# Nanobody design against an archaeal nucleotidyltransferase domain-containing protein

The target was a nucleotidyltransferase domain-containing protein from a Candidatus Woesearchaeota archaeon.

Target sequence: MVKIHNTKKEIIQLLLSHKNREFTIRNIAQNISIDYKTVHGVMQELIRNNLVHAKKIGQTVLCSINPNEFNEDIFIAELSRRENLLKNKDLSSLYSYFKDIKEPFFILLLFGSYASGKNRKGSDIDLMLITNNENTKEKIKSKIALIPWEIHLTQFNSEEFIAMLKTTEFNVGKEAFYNNIILYGIEDYYRMIQYV

Starting nanobody, numbered sequentially rather than by an antibody scheme: EVQLVESGGGVVQPGGSLRLSCVASRILNNDTIMAWYRQTPGNQRDWLATILYGDQKVYADSVKGRFTVSRDNAKNTVYLQMNSLRPEDTALYYCRDNFDDYWGQGTLVTVSS

All structures and outcomes described here were predicted by computation, and none was measured in an experiment.

## CDR3 and the target surface around Q155

Round 1 made the substitution F99N in the binder's CDR3, and the predicted effect was positive. The phenylalanine had rested against target H152, whereas the asparagine only grazed the target from H152 to Q155. Elsewhere, binder D101 came into contact with target K137. A smaller, polar side chain may have let the loop settle more comfortably. This variant became the reference, the design on which further substitutions were made and against which they were judged.

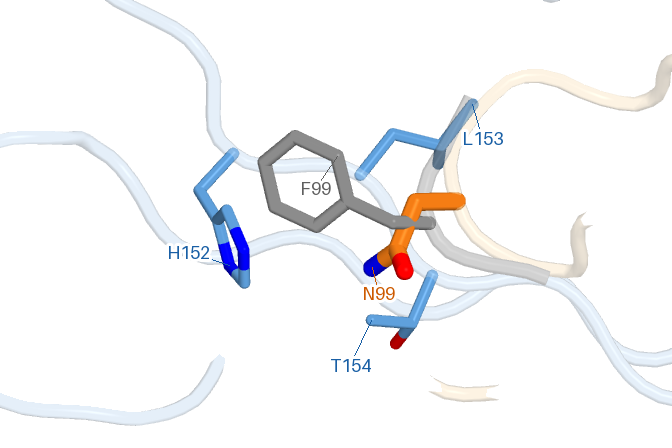
F99N beside target H152, L153 and T154, with the old side chain in gray, the new one in orange and target residues in blue. The close-ups each come from a single predicted structure, whose polar contacts are dashed; the discussion ignores those that don't recur across predictions.

Round 2 tried N98S/D101L, which left the modelled interface about as good as before. Binder S98 kept the main-chain hydrogen bond to target Q155 but lost the asparagine's other bonds, to the Q155 backbone and to E160. Binder L101 removed a negative charge near target E134 and lay against K141, L153 and Q155. New nonpolar contact may have offset the lost polar bonds. Neither substitution was kept.

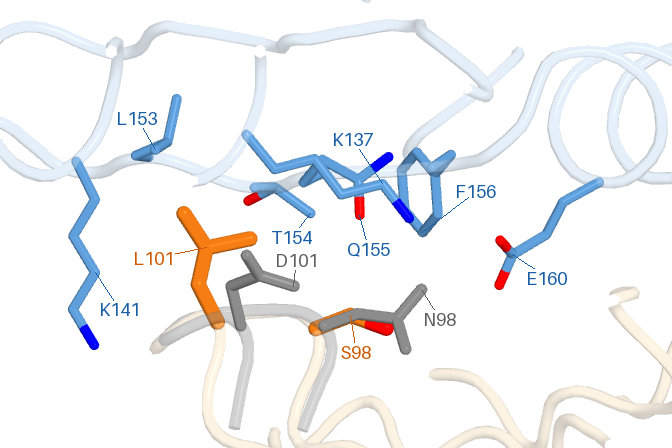
N98S and D101L with target K137, K141, L153 to F156 and E160.

In round 3, D31N/Y102D improved the modelled interface. Binder position 31, in CDR1, made no lasting contact with either side chain. In CDR3, Y102 had only brushed target K141, but D102 formed a salt bridge with it. That charge pairing was the more visible explanation, although the substitutions were not tested separately. Both entered the reference.

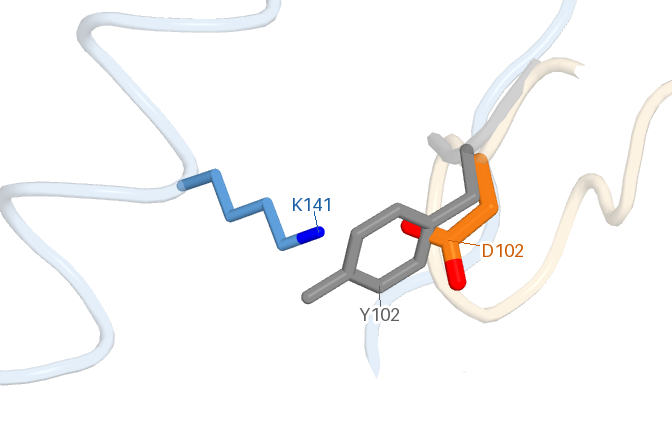
Y102D next to target K141.

N98V, in round 4, had no clear predicted effect. The binder's asparagine had hydrogen-bonded to target Q155 and E160, while the valine lay against the ring of target F156, which binder I33 no longer touched. Hydrophobic contact apparently compensated for the polar bonds, and the reference stayed as it was.

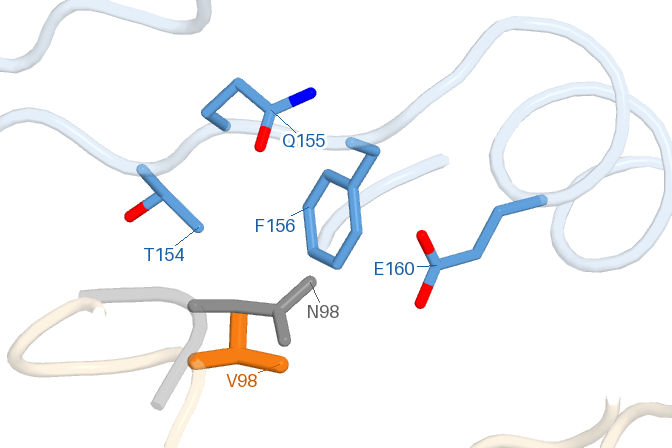
N98V with target T154, Q155, F156 and E160.

Round 5 introduced R96L, and the predicted effect was negative. Binder R96 had lain against target K137, so removing its positive charge might have seemed helpful. The leucine, however, made no persistent contact, and the hydrogen bonds from binder Y37 to target E160 and from the binder N98 backbone to target Q155 disappeared. The arginine probably helped to organize its surroundings, and it was retained.

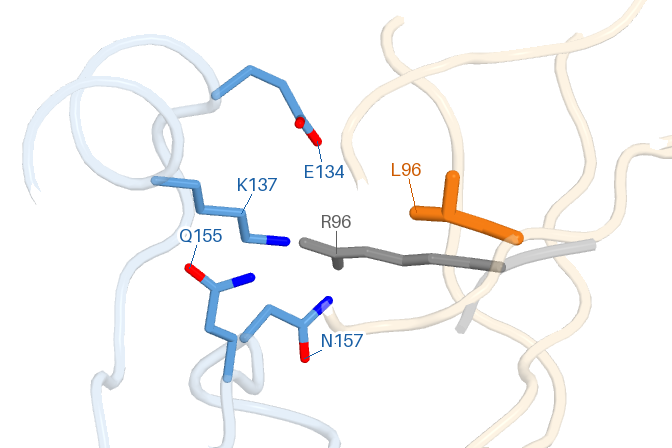
R96L with target E134, K137, Q155 and N157.

## CDR2 together with CDR3

Round 6 combined Y53R/N98V, and the modelled interface improved. In the binder's CDR2, Y53 had touched target V172, whereas R53 had no stable partner. Binder V98 again met target F156, and framework residue Q44 gained a hydrogen bond to the backbone of target E134. Since N98V alone had been neutral, the gain seemed to require Y53R, by itself or in combination, though the contacts at position 53 did not explain why.

Both substitutions were carried forward. In this new reference, binder R96 hydrogen-bonded to target Q155, and binder D101 formed salt bridges with target K137 and K141.

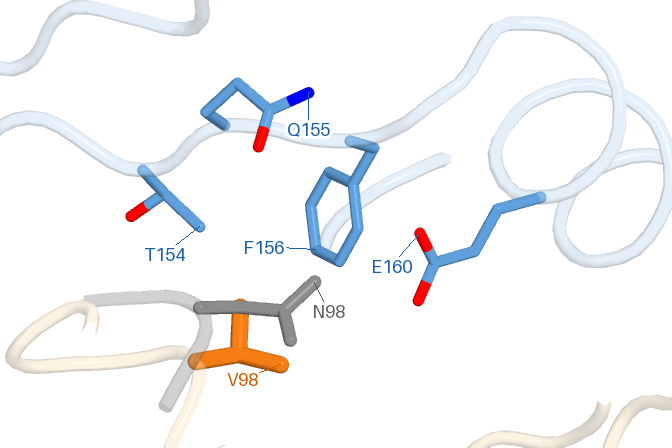
N98V, from the Y53R/N98V variant, with target T154, Q155, F156 and E160.

With L52S/R96Y in round 7, the predicted effect was strongly negative. Binder L52 had nestled against target M164 and N171, and binder R96 had bonded to both the backbone and the side chain of target Q155. The variant could not be placed reliably on the target, so its contacts were unknown. Serine offers little hydrophobic surface and tyrosine lacks arginine's flexible, hydrogen-donating arm, so either might have been responsible. The pair was discarded.

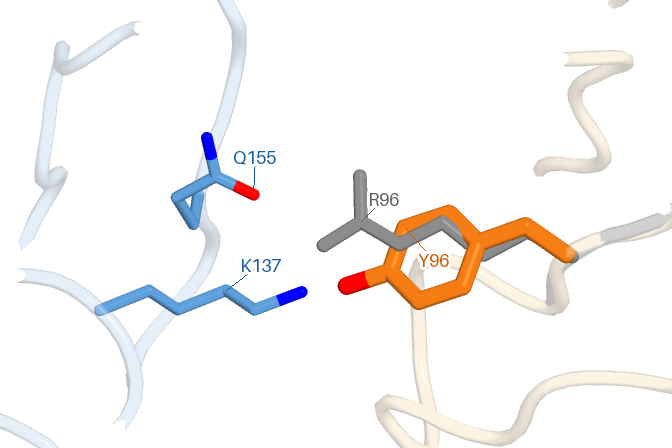
R96Y near target K137 and Q155, with the variant superimposed on the reference pose.

Round 8 tested V58A/D101Y, and the modelled interface deteriorated sharply. No dependable binding position emerged. Alanine shortened the binder side chain that had covered target A163 and M164, while tyrosine removed the charge that had paired with target K137 and K141. Their separate costs could not be determined, and neither was adopted.

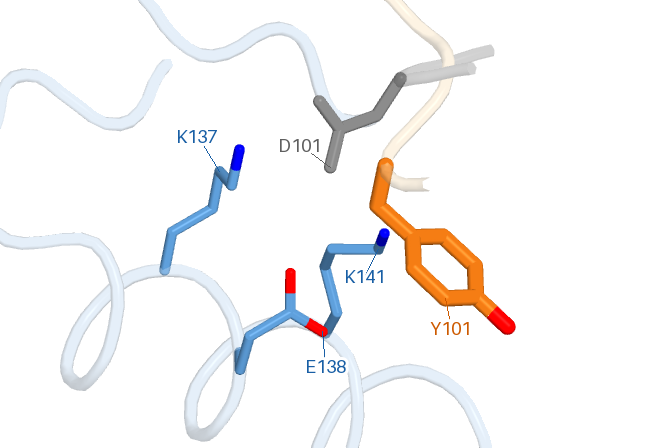
D101Y near target K137, E138 and K141, with the variant overlaid on the reference pose.

Round 9 made the single substitution L52R, with a large negative predicted effect. The binder's position on the target again became uncertain, and this time the loss could be assigned to position 52. A long, charged side chain was probably a poor replacement for a leucine fitted against target M164 and N171. The reference kept L52.

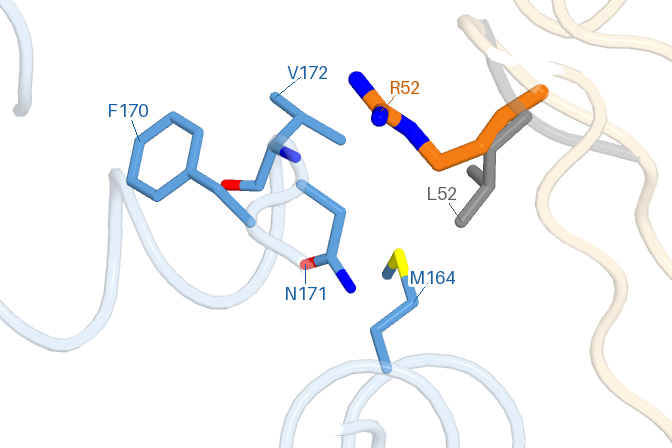
L52R near target M164, F170, N171 and V172, with the variant placed in the reference pose.

G54Y followed in round 10 and left the modelled interface essentially unchanged. Neither glycine nor tyrosine at this CDR2 position of the binder engaged the target consistently. The ring apparently found room but no partner, and it was not carried forward.

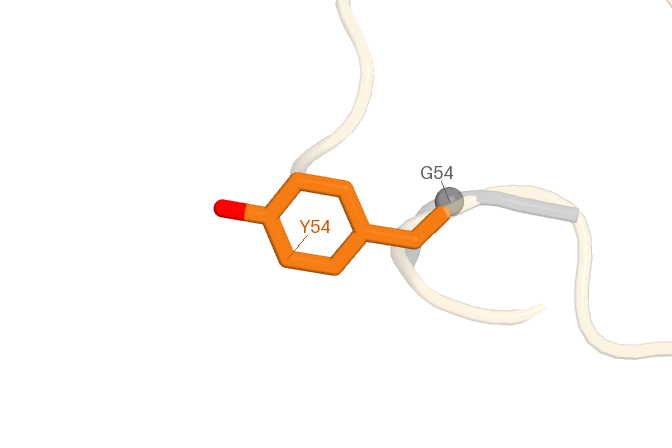
G54Y, with no target residue near enough to be drawn.

## Binder positions 52 to 58 and 96

Round 11 paired V58I/R96Y, and the predicted effect was strongly negative. No trustworthy complex was obtained. Isoleucine added only a carbon atom to the binder side chain facing target A163 and M164, whereas tyrosine replaced the arginine that bonded to target Q155. The latter was the more drastic chemical change, but this round could not separate them. The reference stood.

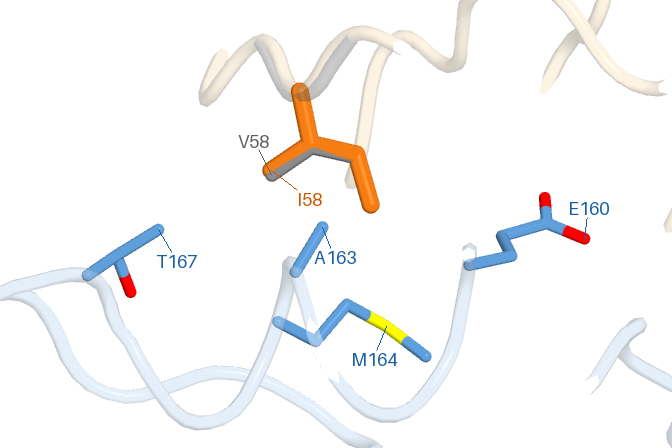
V58I near target E160, A163, M164 and T167, with the variant superimposed on the reference pose.

Under L52Y/R96W, in round 12, the modelled interface deteriorated severely. Large aromatic rings replaced the binder's leucine beside target M164 and its arginine beside target Q155, and the binding arrangement could no longer be predicted with confidence. The rigid rings may have fitted poorly at either site. Both were rejected.

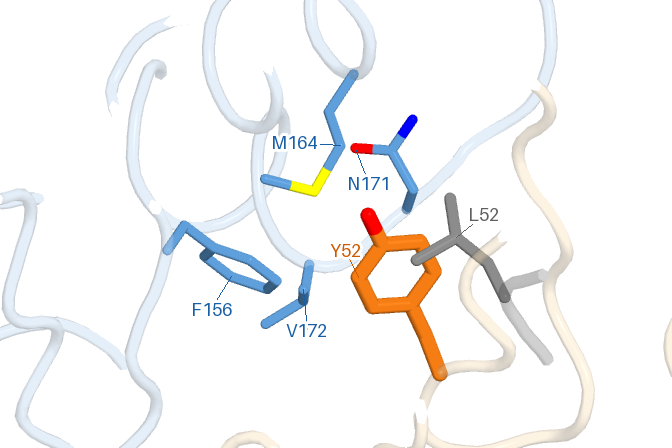
L52Y with target F156, M164, N171 and V172.

Round 13 examined R96T alone, and its predicted effect was large and negative. The binder's threonine formed no lasting contact, so the bonds from this position to target Q155 were lost, as was the salt bridge between binder D101 and target K137. New hydrogen bonds from binder N99 to target T154 and from the binder D100 backbone to target K141 did not compensate. Polarity alone was evidently insufficient, which suggested that arginine's reach and guanidinium group mattered. R96 remained.

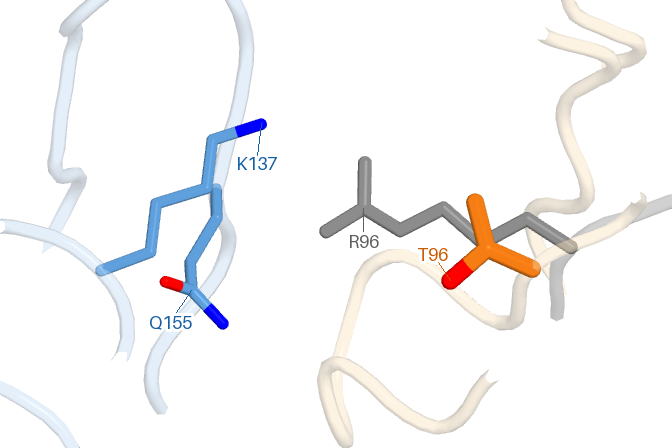
R96T with target K137 and Q155.

In round 14, L52Q/Q56H made the modelled interface deteriorate markedly. Binder Q52 still touched target M164 and N171 and added a hydrogen bond to the V172 backbone. Binder Q56, however, had hydrogen-bonded to target T167, N171 and the F170 backbone, and H56 merely leaned against target E169. Losing that network was a plausible cause, although a polar residue at position 52 may also have been costly. Neither substitution was retained.

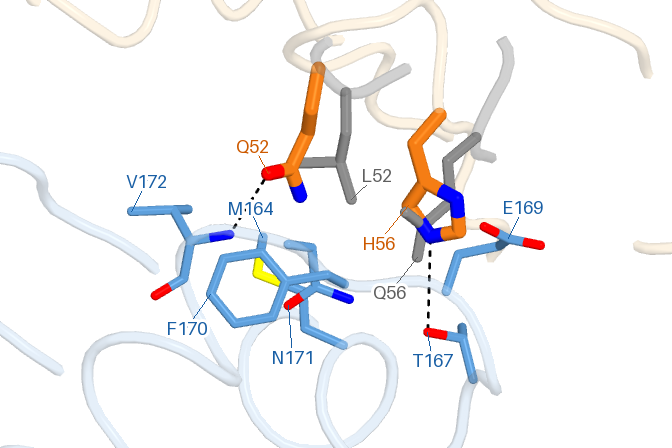
L52Q and Q56H with target M164, T167 and E169 to V172.

## The surface around target F156, A163 and M164

Round 15 tried V58I/V98N, and the predicted effect was neutral. Binder I58 covered target A163 and M164 as valine had, while the restored N98 recovered its hydrogen bonds to target Q155 and E160. Isoleucine thus appeared tolerable, pointing to R96Y as the likelier cause of the loss in round 11. Asparagine and valine again looked like comparable options at position 98. The reference was unchanged.

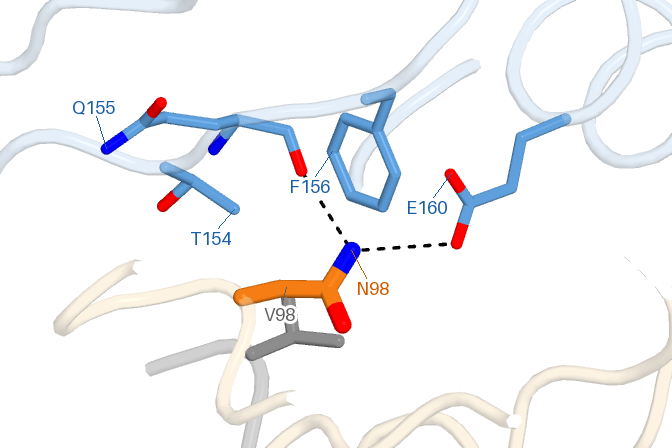
V98N with target T154, Q155, F156 and E160.

Round 16 brought L52I/R96I, with a strongly negative predicted effect. Binder I52 kept contact with target M164 but not N171. Binder I96 had no steady partner, and binder D101 again lost its salt bridge with target K137. This resembled the result of R96T, so the contribution of L52I remained uncertain. The pair was set aside.

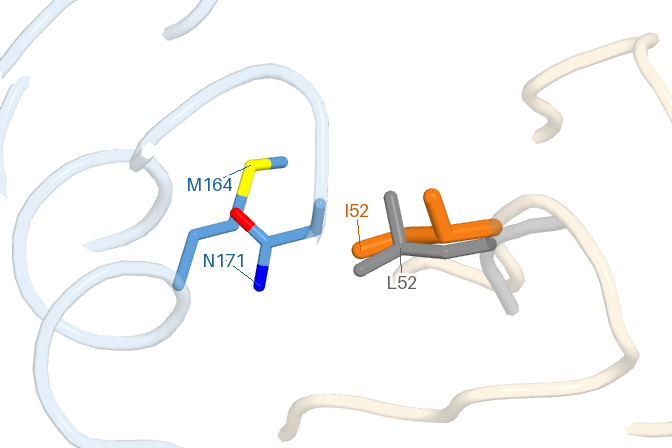
L52I with target M164 and N171.

The substitution in round 17 was L52P, and the modelled interface deteriorated greatly. No reliable placement of the binder was found. Proline lacks leucine's reach toward target M164 and N171, and its ring may also have distorted the CDR2 backbone. Leucine stayed in the reference.

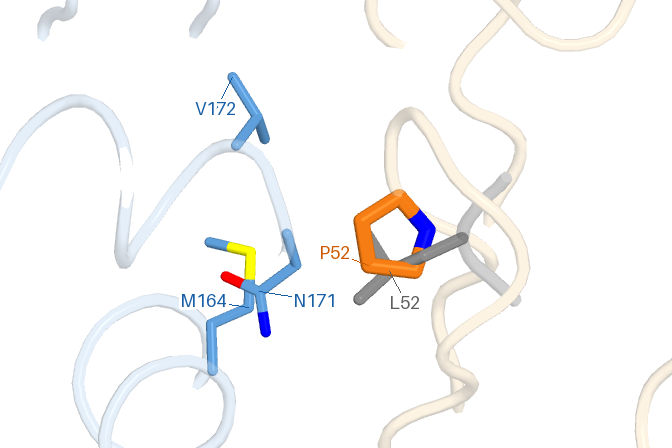
L52P near target M164, N171 and V172, with the variant overlaid on the reference pose.

For Y59F/V98L in round 18, the predicted effect was strongly negative. Binder position 59 only skimmed target A163 with either ring, and binder L98 touched target F156 as valine had. The hydrogen bonds from binder Q44 to target E134 and from binder D61 to target E159 were lost, but both had also gone in the neutral round 15. The contacts therefore did not explain so large a loss, and neither substitution was kept.

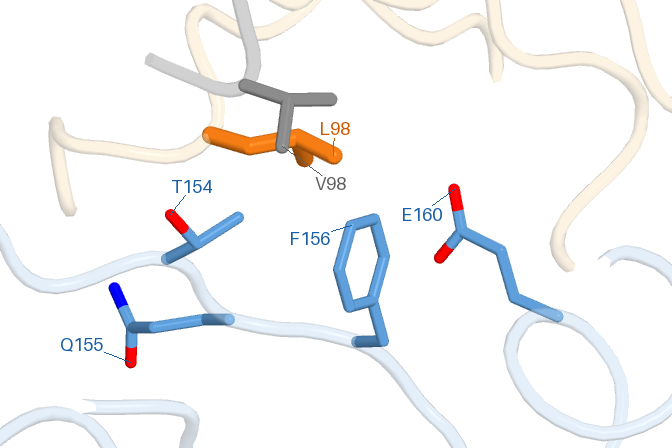
V98L with target T154, Q155, F156 and E160.

## The resulting design

The best design overall was the reference established in round 6, carrying D31N/Y53R/N98V/F99N/Y102D. Its modelled interface was greatly improved over that of the starting nanobody and was predicted with confidence.

Final sequence: EVQLVESGGGVVQPGGSLRLSCVASRILNNNTIMAWYRQTPGNQRDWLATILRGDQKVYADSVKGRFTVSRDNAKNTVYLQMNSLRPEDTALYYCRDVNDDDWGQGTLVTVSS

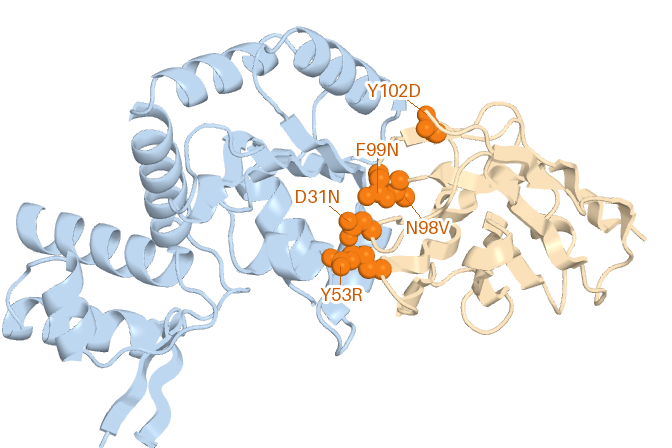
The whole final complex, with the target in pale blue, the binder in pale orange and the side chains that differ from the start as orange spheres.

## What this target wants from a binder

In CDR2, the predictions favored leucine at binder position 52, against target M164 and N171, and a modest branched side chain, valine or isoleucine, at 58, over target A163 and M164. Glutamine at 56 supplied hydrogen bonds to the target loop from T167 to N171, though it was never changed alone. Binder Y37, W47 and T50 hydrogen-bonded to target E160 in the final model, but their importance was not tested.

In CDR3, the predictions favored arginine at 96, bonding to target Q155 despite the nearby positive charge of target K137. Position 98 accepted either valine against target F156 or asparagine bonded to target Q155 and E160, and asparagine was preferred to phenylalanine at 99. Acidic side chains appeared to suit target K137 and K141. Binder D101 held the salt bridges in the final model, although leucine there had been tolerated alongside N98S in an earlier reference.

The predictions argued most clearly against replacing binder L52 or R96. Every variant that did so fared worse, including the single substitutions L52R, L52P, R96L and R96T. The pairs V58A/D101Y and Y59F/V98L were also disfavored, and added bulk at binder position 54, out of contact with the target, brought no predicted benefit.